# Reading an antibody interface on a cold-shock protein

The target, a cold-shock protein: MQGTVATYDAATRSGVLLLDDGTELAFPARAFDASGLRLLRLGQRVRVETDGAGEIVRVTLPTMP

The starting binder, an antibody Fv: VH: EVQLVQSGAEVKKPGSSVKVSCKASGGTFSGRAVSWVRQAPGQGLEWMGGIFSQVGLLNYAQKFQGRVTITADESTSTAYMELSSLRSEDTAVYYCARGPKYYLFYLASWGQGTLVTVSS VL: NFMLTQPHSVSESPGKTVTISCTRSSGSIGKHSVYWYQQRPGSAPTTVIYRNKYRPSGVPDRFSGSIDSSSNSASLTISGLKTEDEADYYCQSGDIRKFIAVFGGGTKLTVL

Structure prediction before any mutation:
């Protein structure tokens, strides 16, 4: 799934996404930390990875493997 | 299926406070937003506020700002709503509602409702 | 902050189609998901449409949702009306940056 960062709080390393289908989702610090990125910016395009249970496991750049 | 079980009906005097609880049976609040929504007799649904503890989100509708406090205890899977300075217009059914994981605004599951009656 | 405006009531005969509108007062309706809830007397609300147009499991396909950006509105359409569809219907949307949600005023559907 792809979307855009709507908010990001560097102190908590968490935030809120607007997915391309209009869905508004929060992402936890653990999902951001799995990316290896230093920060996210408002308006940043991201890919959201989920496991089979619907857990958000990584929020990263769309081009990353 | 997870059920949201709310505390029982209450009768309150004007000027007092009420605290309603909402327990998720067989599940957790981890990664889920919880909203509180009220409905006065014969009236529509009114969003009071919501909490999403995992990502530090908490806000209240402007109408209730200063009178409502929403909290959650993830260890007991229980959310709370406290409304202070009660008036007769606060007579309503109070619902908790919970979204699927990570959804901010989708209220997929609802508690049974708690009737709060404010009368002298 | 914003409001969602719905008609107070609509009515139609069994077998016909009804559309309930939900107009957003400020901000683009297309930038925030719309959810539709059904409430029967004495019961908590239940979802009939989520994310603008999707049905939860168990909701008949005669319920559909749509967005019209030009009128800044959402619509719930119920075709093949049945007497069991008689209920109150609420739209709901939010503001992602402020973490606030708003319900429409509700629409009473009567099936005559």
């Amino acid at each position: 799934m792809q979307g855009t960062v709507a908010t990001y709080d560097a102190a908590t390393r968490s935030g809120v996404l607007l997915l391309d289908d209009g869905t508004e989702l929060a992402f936890p610090a653990r999902a951001f930390d799995a990316s290896g990125l230093r920060l996210l910016r408002l308006g940043q395009r991201v890919r959201v990875e989920t496991d089979g249970a619907g857990e958000i496991v990584r929020v990263t750049l769309p081009t990353m493997p | 299926e997870v059920q949201l079980v709310q505390s029982g009906a209450e009768v309150k005097k004007p000027g007092s406070s009420v605290k309603v609880s909402c327990k998720a049976s067989g599940g957790t609040f981890s990664g889920r937003a919880v909203s509180w929504v009220r409905q006065a007799p014969g009236q529509g649904l009114e969003w009071m506020g919501g909490i999403f503890s995992q990502v530090g989100l908490l806000n209240y509708a402007q109408k209730f700002q200063g009178r409502v406090t929403i909290t959650a205890d993830e260890s007991t899977s229980t959310a709370y709503m406290e409304l202070s300075s009660l008036r007769s217009e606060d007579t309503a059914v109070y619902y908790c509602a919970r979204g699927p994981k990570y959804y901010l605004f989708y209220l997929a599951s609802w508690g049974q409702g708690t009737l709060v009656t404010v009368s002298s | 902050n914003f409001m969602l405006t719905q008609p107070h009531s609509v009515s139609e005969s069994p077998g016909k189609t009804v559309t309930i509108s939900c107009t957003r007062s400020s901000g683009s309706i297309g930038k925030h998901s719309v959810y539709w809830y059904q409430q029967r007397p004495g019961s908590a609300p239940t979802t009939v449409i989520y994310r603008n147009k999707y049905r939860p499991s168990g909701v008949p396909d005669r319920f559909s949702g749509s967005i019209d950006s030009s009128s800044n509105s959402a619509s719930l359409t119920i075709s093949g009306l049945k007497t069991e569809d008689e209920a109150d219907y609420y739209c709901q949307s939010g503001d992602i940056r402020k973490f606030i949600a708003v319900f429409g005023g509700g629409t009473k559907l009567t099936v005559l």

HC and LC mark the binder's heavy and light chains, each numbered sequentially. Nobody made or tested these binders; every structure and binding effect was computed.

The site lay mostly on the target's strands. The binder's CDR-H3 ran along target residues T23 to A26, with CDR-H2 near target A26 and P28. The LC loops reached target A6, V16 and L18 and the acidic D21 and E24. Each candidate carried one mutation of the best design so far, which we'll call the baseline.

## 1. HC F52R

We looked first at HC F52R, and the prediction was far weaker binding. This CDR-H2 phenylalanine had rested against target A26. Arginine left no reliable model of the complex, perhaps because a long, charged side chain suited that small nonpolar spot poorly.

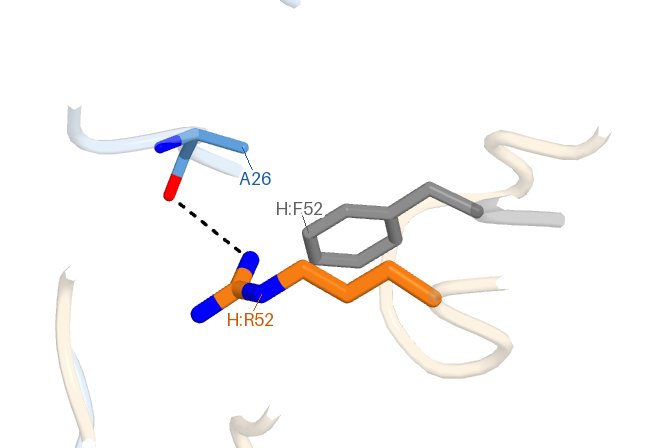
HC F52R is shown beside target A26, with the old side chain gray, the new one orange and the target blue. These views use one predicted model apiece and draw its polar contacts as dashes; the description keeps to bonds found in a majority of the models.

## 2. HC F105Y

With HC F105Y, the predicted hold on the target was essentially unchanged, so the baseline stayed. Either ring in CDR-H3 lay against target E24. HC Y102 gained a hydrogen bond to the target's I56 backbone, without evident benefit.

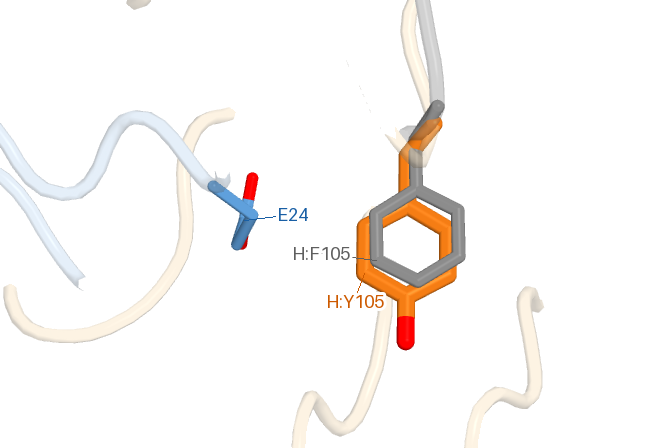
HC F105Y is shown beside target E24.

## 3. HC L104Y

For HC L104Y, predicted affinity fell far below the baseline. This CDR-H3 leucine had nestled among target V16, E24, L25 and A26, its backbone hydrogen-bonded to that of E24. Tyrosine gave no dependable binding geometry, suggesting too little room for its ring.

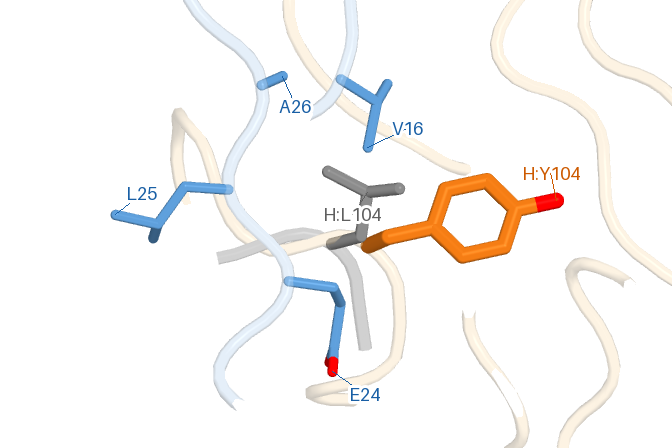
HC L104Y is shown with target V16, E24, L25 and A26.

## 4. HC L104W

Next came HC L104W, predicted to reduce binding sharply. The complex again could not be modelled with confidence. Tryptophan offers plenty of hydrophobic surface, so size and shape were the likelier problem for both aromatics. Leucine stayed.

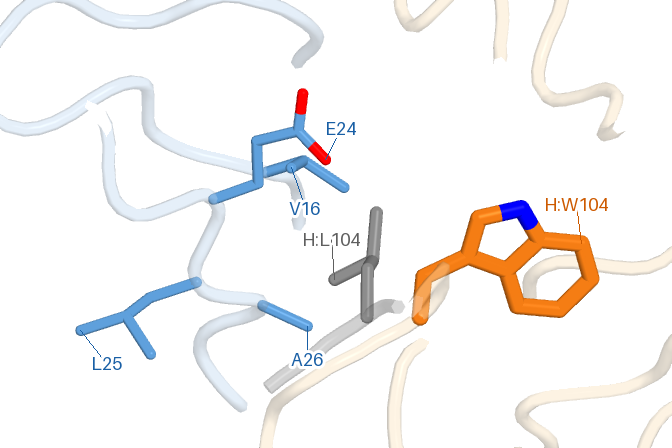
HC L104W is shown with target V16, E24, L25 and A26.

## 5. HC K101Q

With HC K101Q, the modelled grip stayed about the same. This CDR-H3 position traded packing and a salt bridge with target E55 for a hydrogen bond. A neutral polar partner apparently sufficed, though the baseline kept lysine.

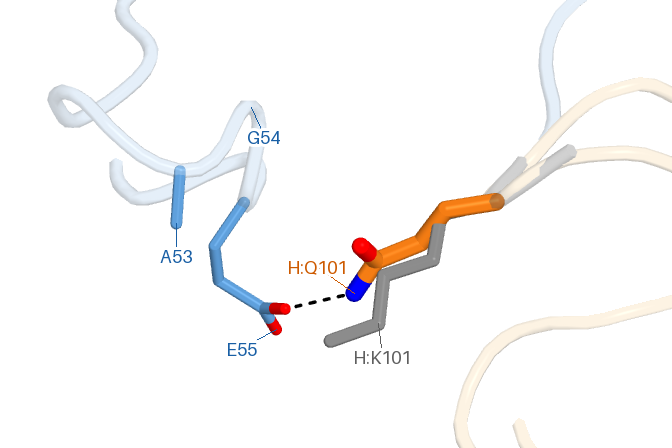
HC K101Q is shown with target A53, G54 and E55.

## 6. HC Y102M

For HC Y102M, computed affinity fell. The CDR-H3 tyrosine had touched target L25, A26, P28, E55 and I56, hydrogen-bonding to E55 and pairing backbones with A26. Methionine gave no trustworthy pose, plausibly for want of the broad ring and its hydroxyl.

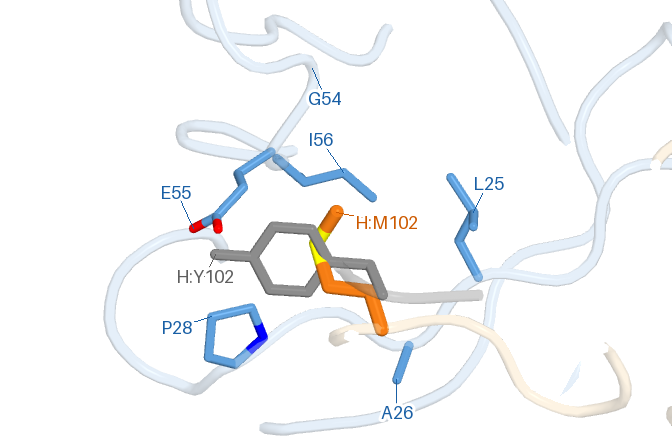
HC Y102M is shown with target L25, A26, P28, E55 and I56.

## 7. LC S33N

We turned to LC S33N, where the predicted call was weaker binding. This CDR-L1 serine had hydrogen-bonded to the target's G22 backbone and, through its own backbone, to target E24. Asparagine left the binder's placement uncertain; its larger amide may have crowded this close approach.

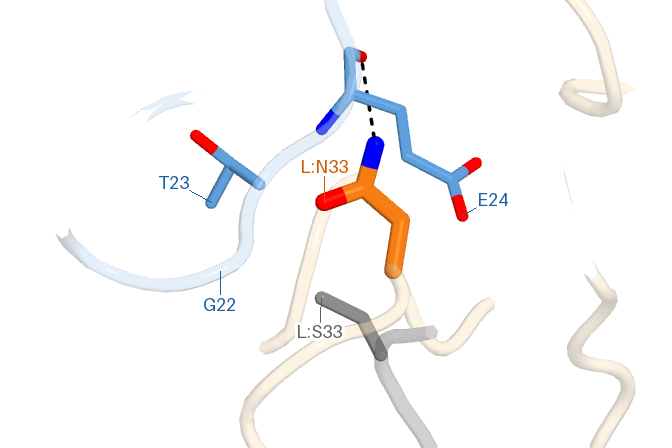
LC S33N is shown with target G22, T23 and E24.

## 8. LC I96M

With LC I96M, the predicted hold tightened, and this became the baseline. In CDR-L3, isoleucine had contacted target A6, V16, L18 and E24; methionine kept only A6 and E24. LC N52 gained a hydrogen bond to the target's D21 backbone, LC S33 traded its earlier hydrogen bonds for contact with target T23, and HC V55 left target S14. Flexible methionine may have let the interface resettle, but these mixed changes offered no clear explanation.

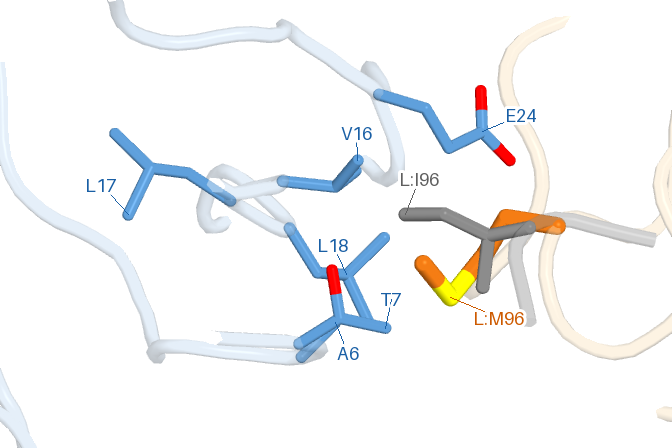
LC I96M is shown with target A6, V16, L18 and E24.

## 9. HC Y102N

For HC Y102N, predicted affinity dropped steeply from the new baseline, and no convincing complex emerged. Asparagine can form hydrogen bonds, but it probably could not replace the ring's coverage of target L25, P28 and I56.

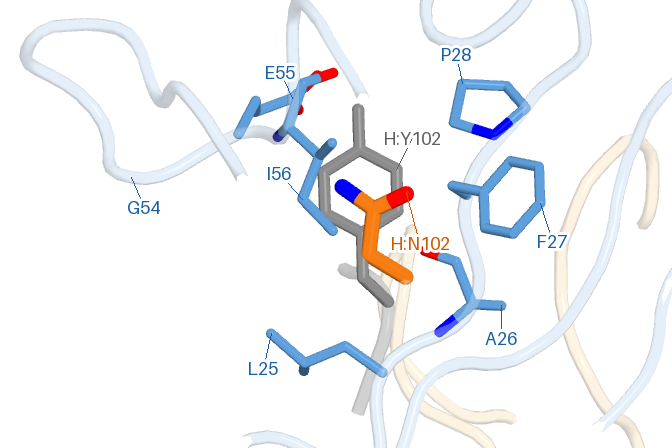
HC Y102N is shown with target L25, A26, P28, E55 and I56.

## 10. HC Y103E

Then came HC Y103E, which was predicted to enhance binding and was carried forward. The CDR-H3 tyrosine had leaned on target T23 and L25; glutamate kept only T23. HC V55 picked up target S14 and P28, while HC L104 lost L25 and A26. LC S33 now bonded to target G22 through its side chain instead of its backbone. The ring seemed dispensable, though why glutamate helped was unclear.

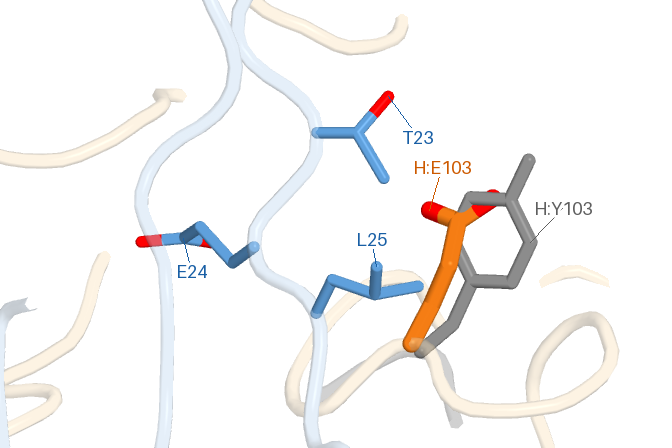
HC Y103E is shown with target T23, E24 and L25.

## 11. HC F52L

With HC F52L, the modelled grip strengthened, giving a new baseline. Leucine only grazed target A26, where phenylalanine had rested. HC V55 also lost target S14, and HC Y102 lost P28, so added contact was not the explanation. Recalling arginine, we might infer that a modest nonpolar side chain suited this position.

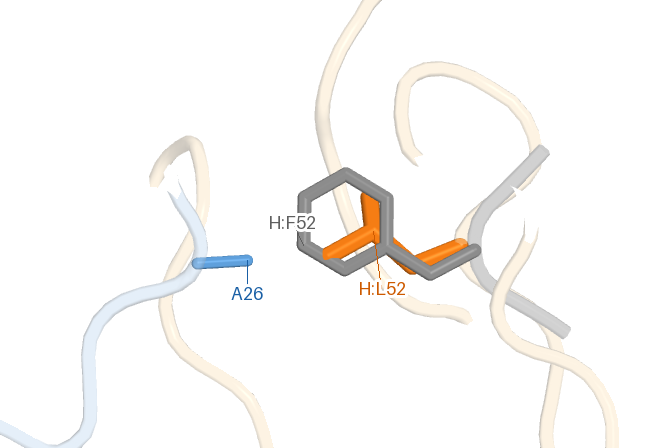
HC F52L is shown beside target A26.

## 12. HC Y102N

For HC Y102N on this updated baseline, computed affinity fell. The binder adopted a different pose, with asparagine hydrogen-bonding to target S14 and, through its backbone, T7. Gone were tyrosine's packing against target L25 and I56 and its bonds to A26, R30 and E55, suggesting that it had anchored the loop.

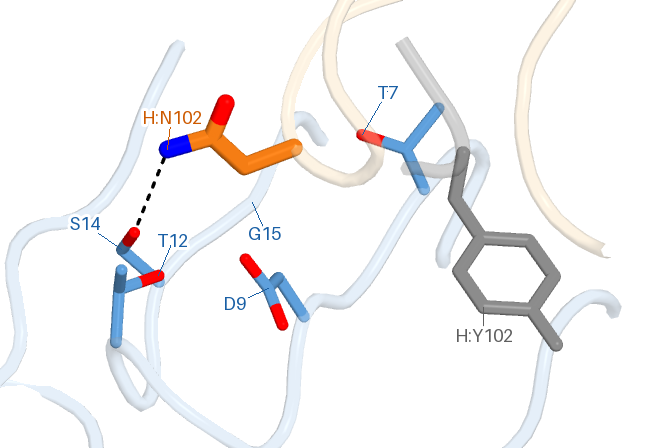
HC Y102N is shown near target T7, D9, T12 and S14, with the old binder laid onto the new pose.

## 13. LC R97K

We looked at LC R97K, and the prediction was little change in binding. Both long, positive side chains in CDR-L3 lay against target T7, consistent with a conservative swap. Arginine stayed.

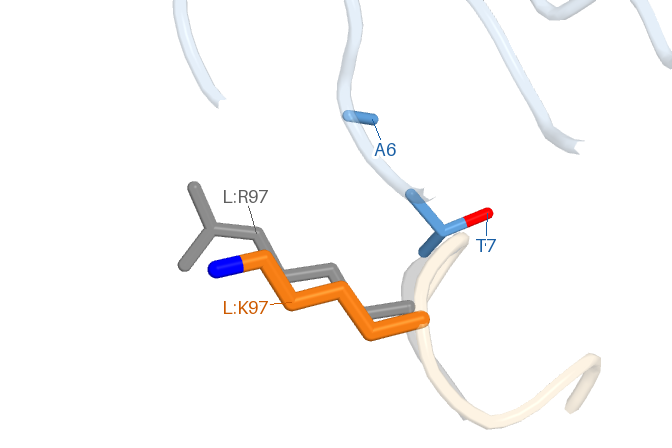
LC R97K is shown with target A6 and T7.

## 14. LC K31S

With LC K31S, the predicted hold grew firmer, and serine joined the baseline. This CDR-L1 position merely brushed target L18 before and after, so the contacts did not account for the gain.

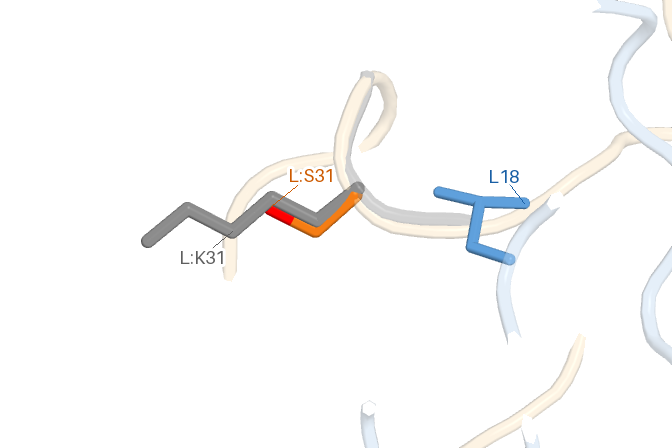
LC K31S is shown beside target L18.

## 15. LC M96I

For the reversion LC M96I, predicted affinity stayed about level. Methionine by now reached target A6, V16, L18 and E24; isoleucine kept A6 and E24. LC R97 gained packing against target A6 and a hydrogen bond to its backbone, while HC F105 lost target E24. Methionine remained, but its earlier advantage seemed to depend on the surrounding sequence.

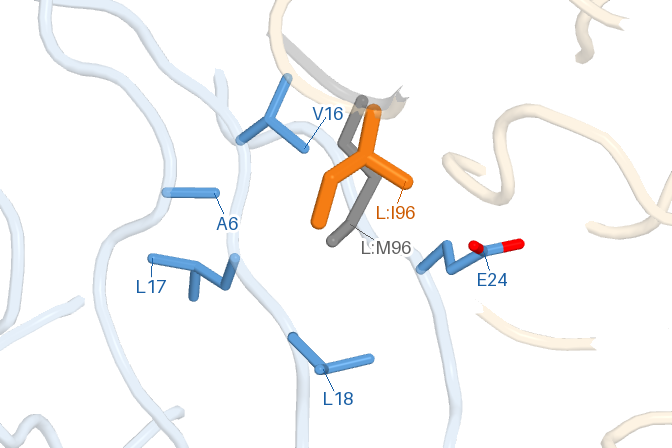
LC M96I is shown with target A6, V16, L18 and E24.

## 16. HC F105K

We came to HC F105K, predicted to reduce binding. Lysine replaced the ring's packing against target E24 with a salt bridge, and HC V55 gained target F27, but LC Y35 lost its hydrogen bond to E24. Since tyrosine had been tolerated here, a ring seemed more useful than a complementary charge.

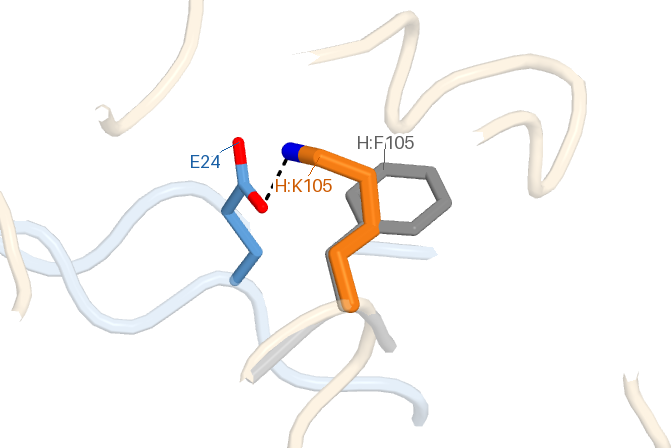
HC F105K is shown beside target E24.

## The overall best design

The best design carried HC F52L + HC Y103E + LC K31S + LC I96M. It was predicted to bind far better than the start, with a confidently modelled interface.

Its sequence: VH: EVQLVQSGAEVKKPGSSVKVSCKASGGTFSGRAVSWVRQAPGQGLEWMGGILSQVGLLNYAQKFQGRVTITADESTSTAYMELSSLRSEDTAVYYCARGPKYELFYLASWGQGTLVTVSS VL: NFMLTQPHSVSESPGKTVTISCTRSSGSIGSHSVYWYQQRPGSAPTTVIYRNKYRPSGVPDRFSGSIDSSSNSASLTISGLKTEDEADYYCQSGDMRKFIAVFGGGTKLTVL

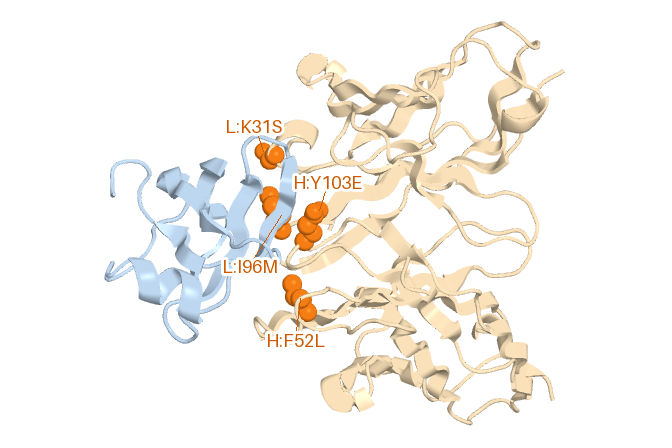
The whole complex is shown with the target pale blue, the binder pale orange and the side chains that differ from the start as orange spheres.

## What this target wanted

The predictions favored a CDR-H3 paired with the target's backbone at E24 and A26. Its key side chains were tyrosine at HC 102, covering target L25 and I56; leucine at HC 104, against target V16; and an aromatic at HC 105, against target E24. Alongside, they favored a small serine at LC 33, while the unvaried LC Y35 and LC R51 engaged target E24 and D21, respectively.

They also preferred leucine at HC 52, glutamate at HC 103 and serine at LC 31, for less evident reasons. Methionine at LC 96 matched or beat isoleucine, and there was room for glutamine at HC 101 or lysine at LC 97.

And what should we avoid? The predictions argued against aromatics at HC 104, losing the ring at HC 102, asparagine at LC 33, arginine at HC 52, and lysine at HC 105, even with its salt bridge.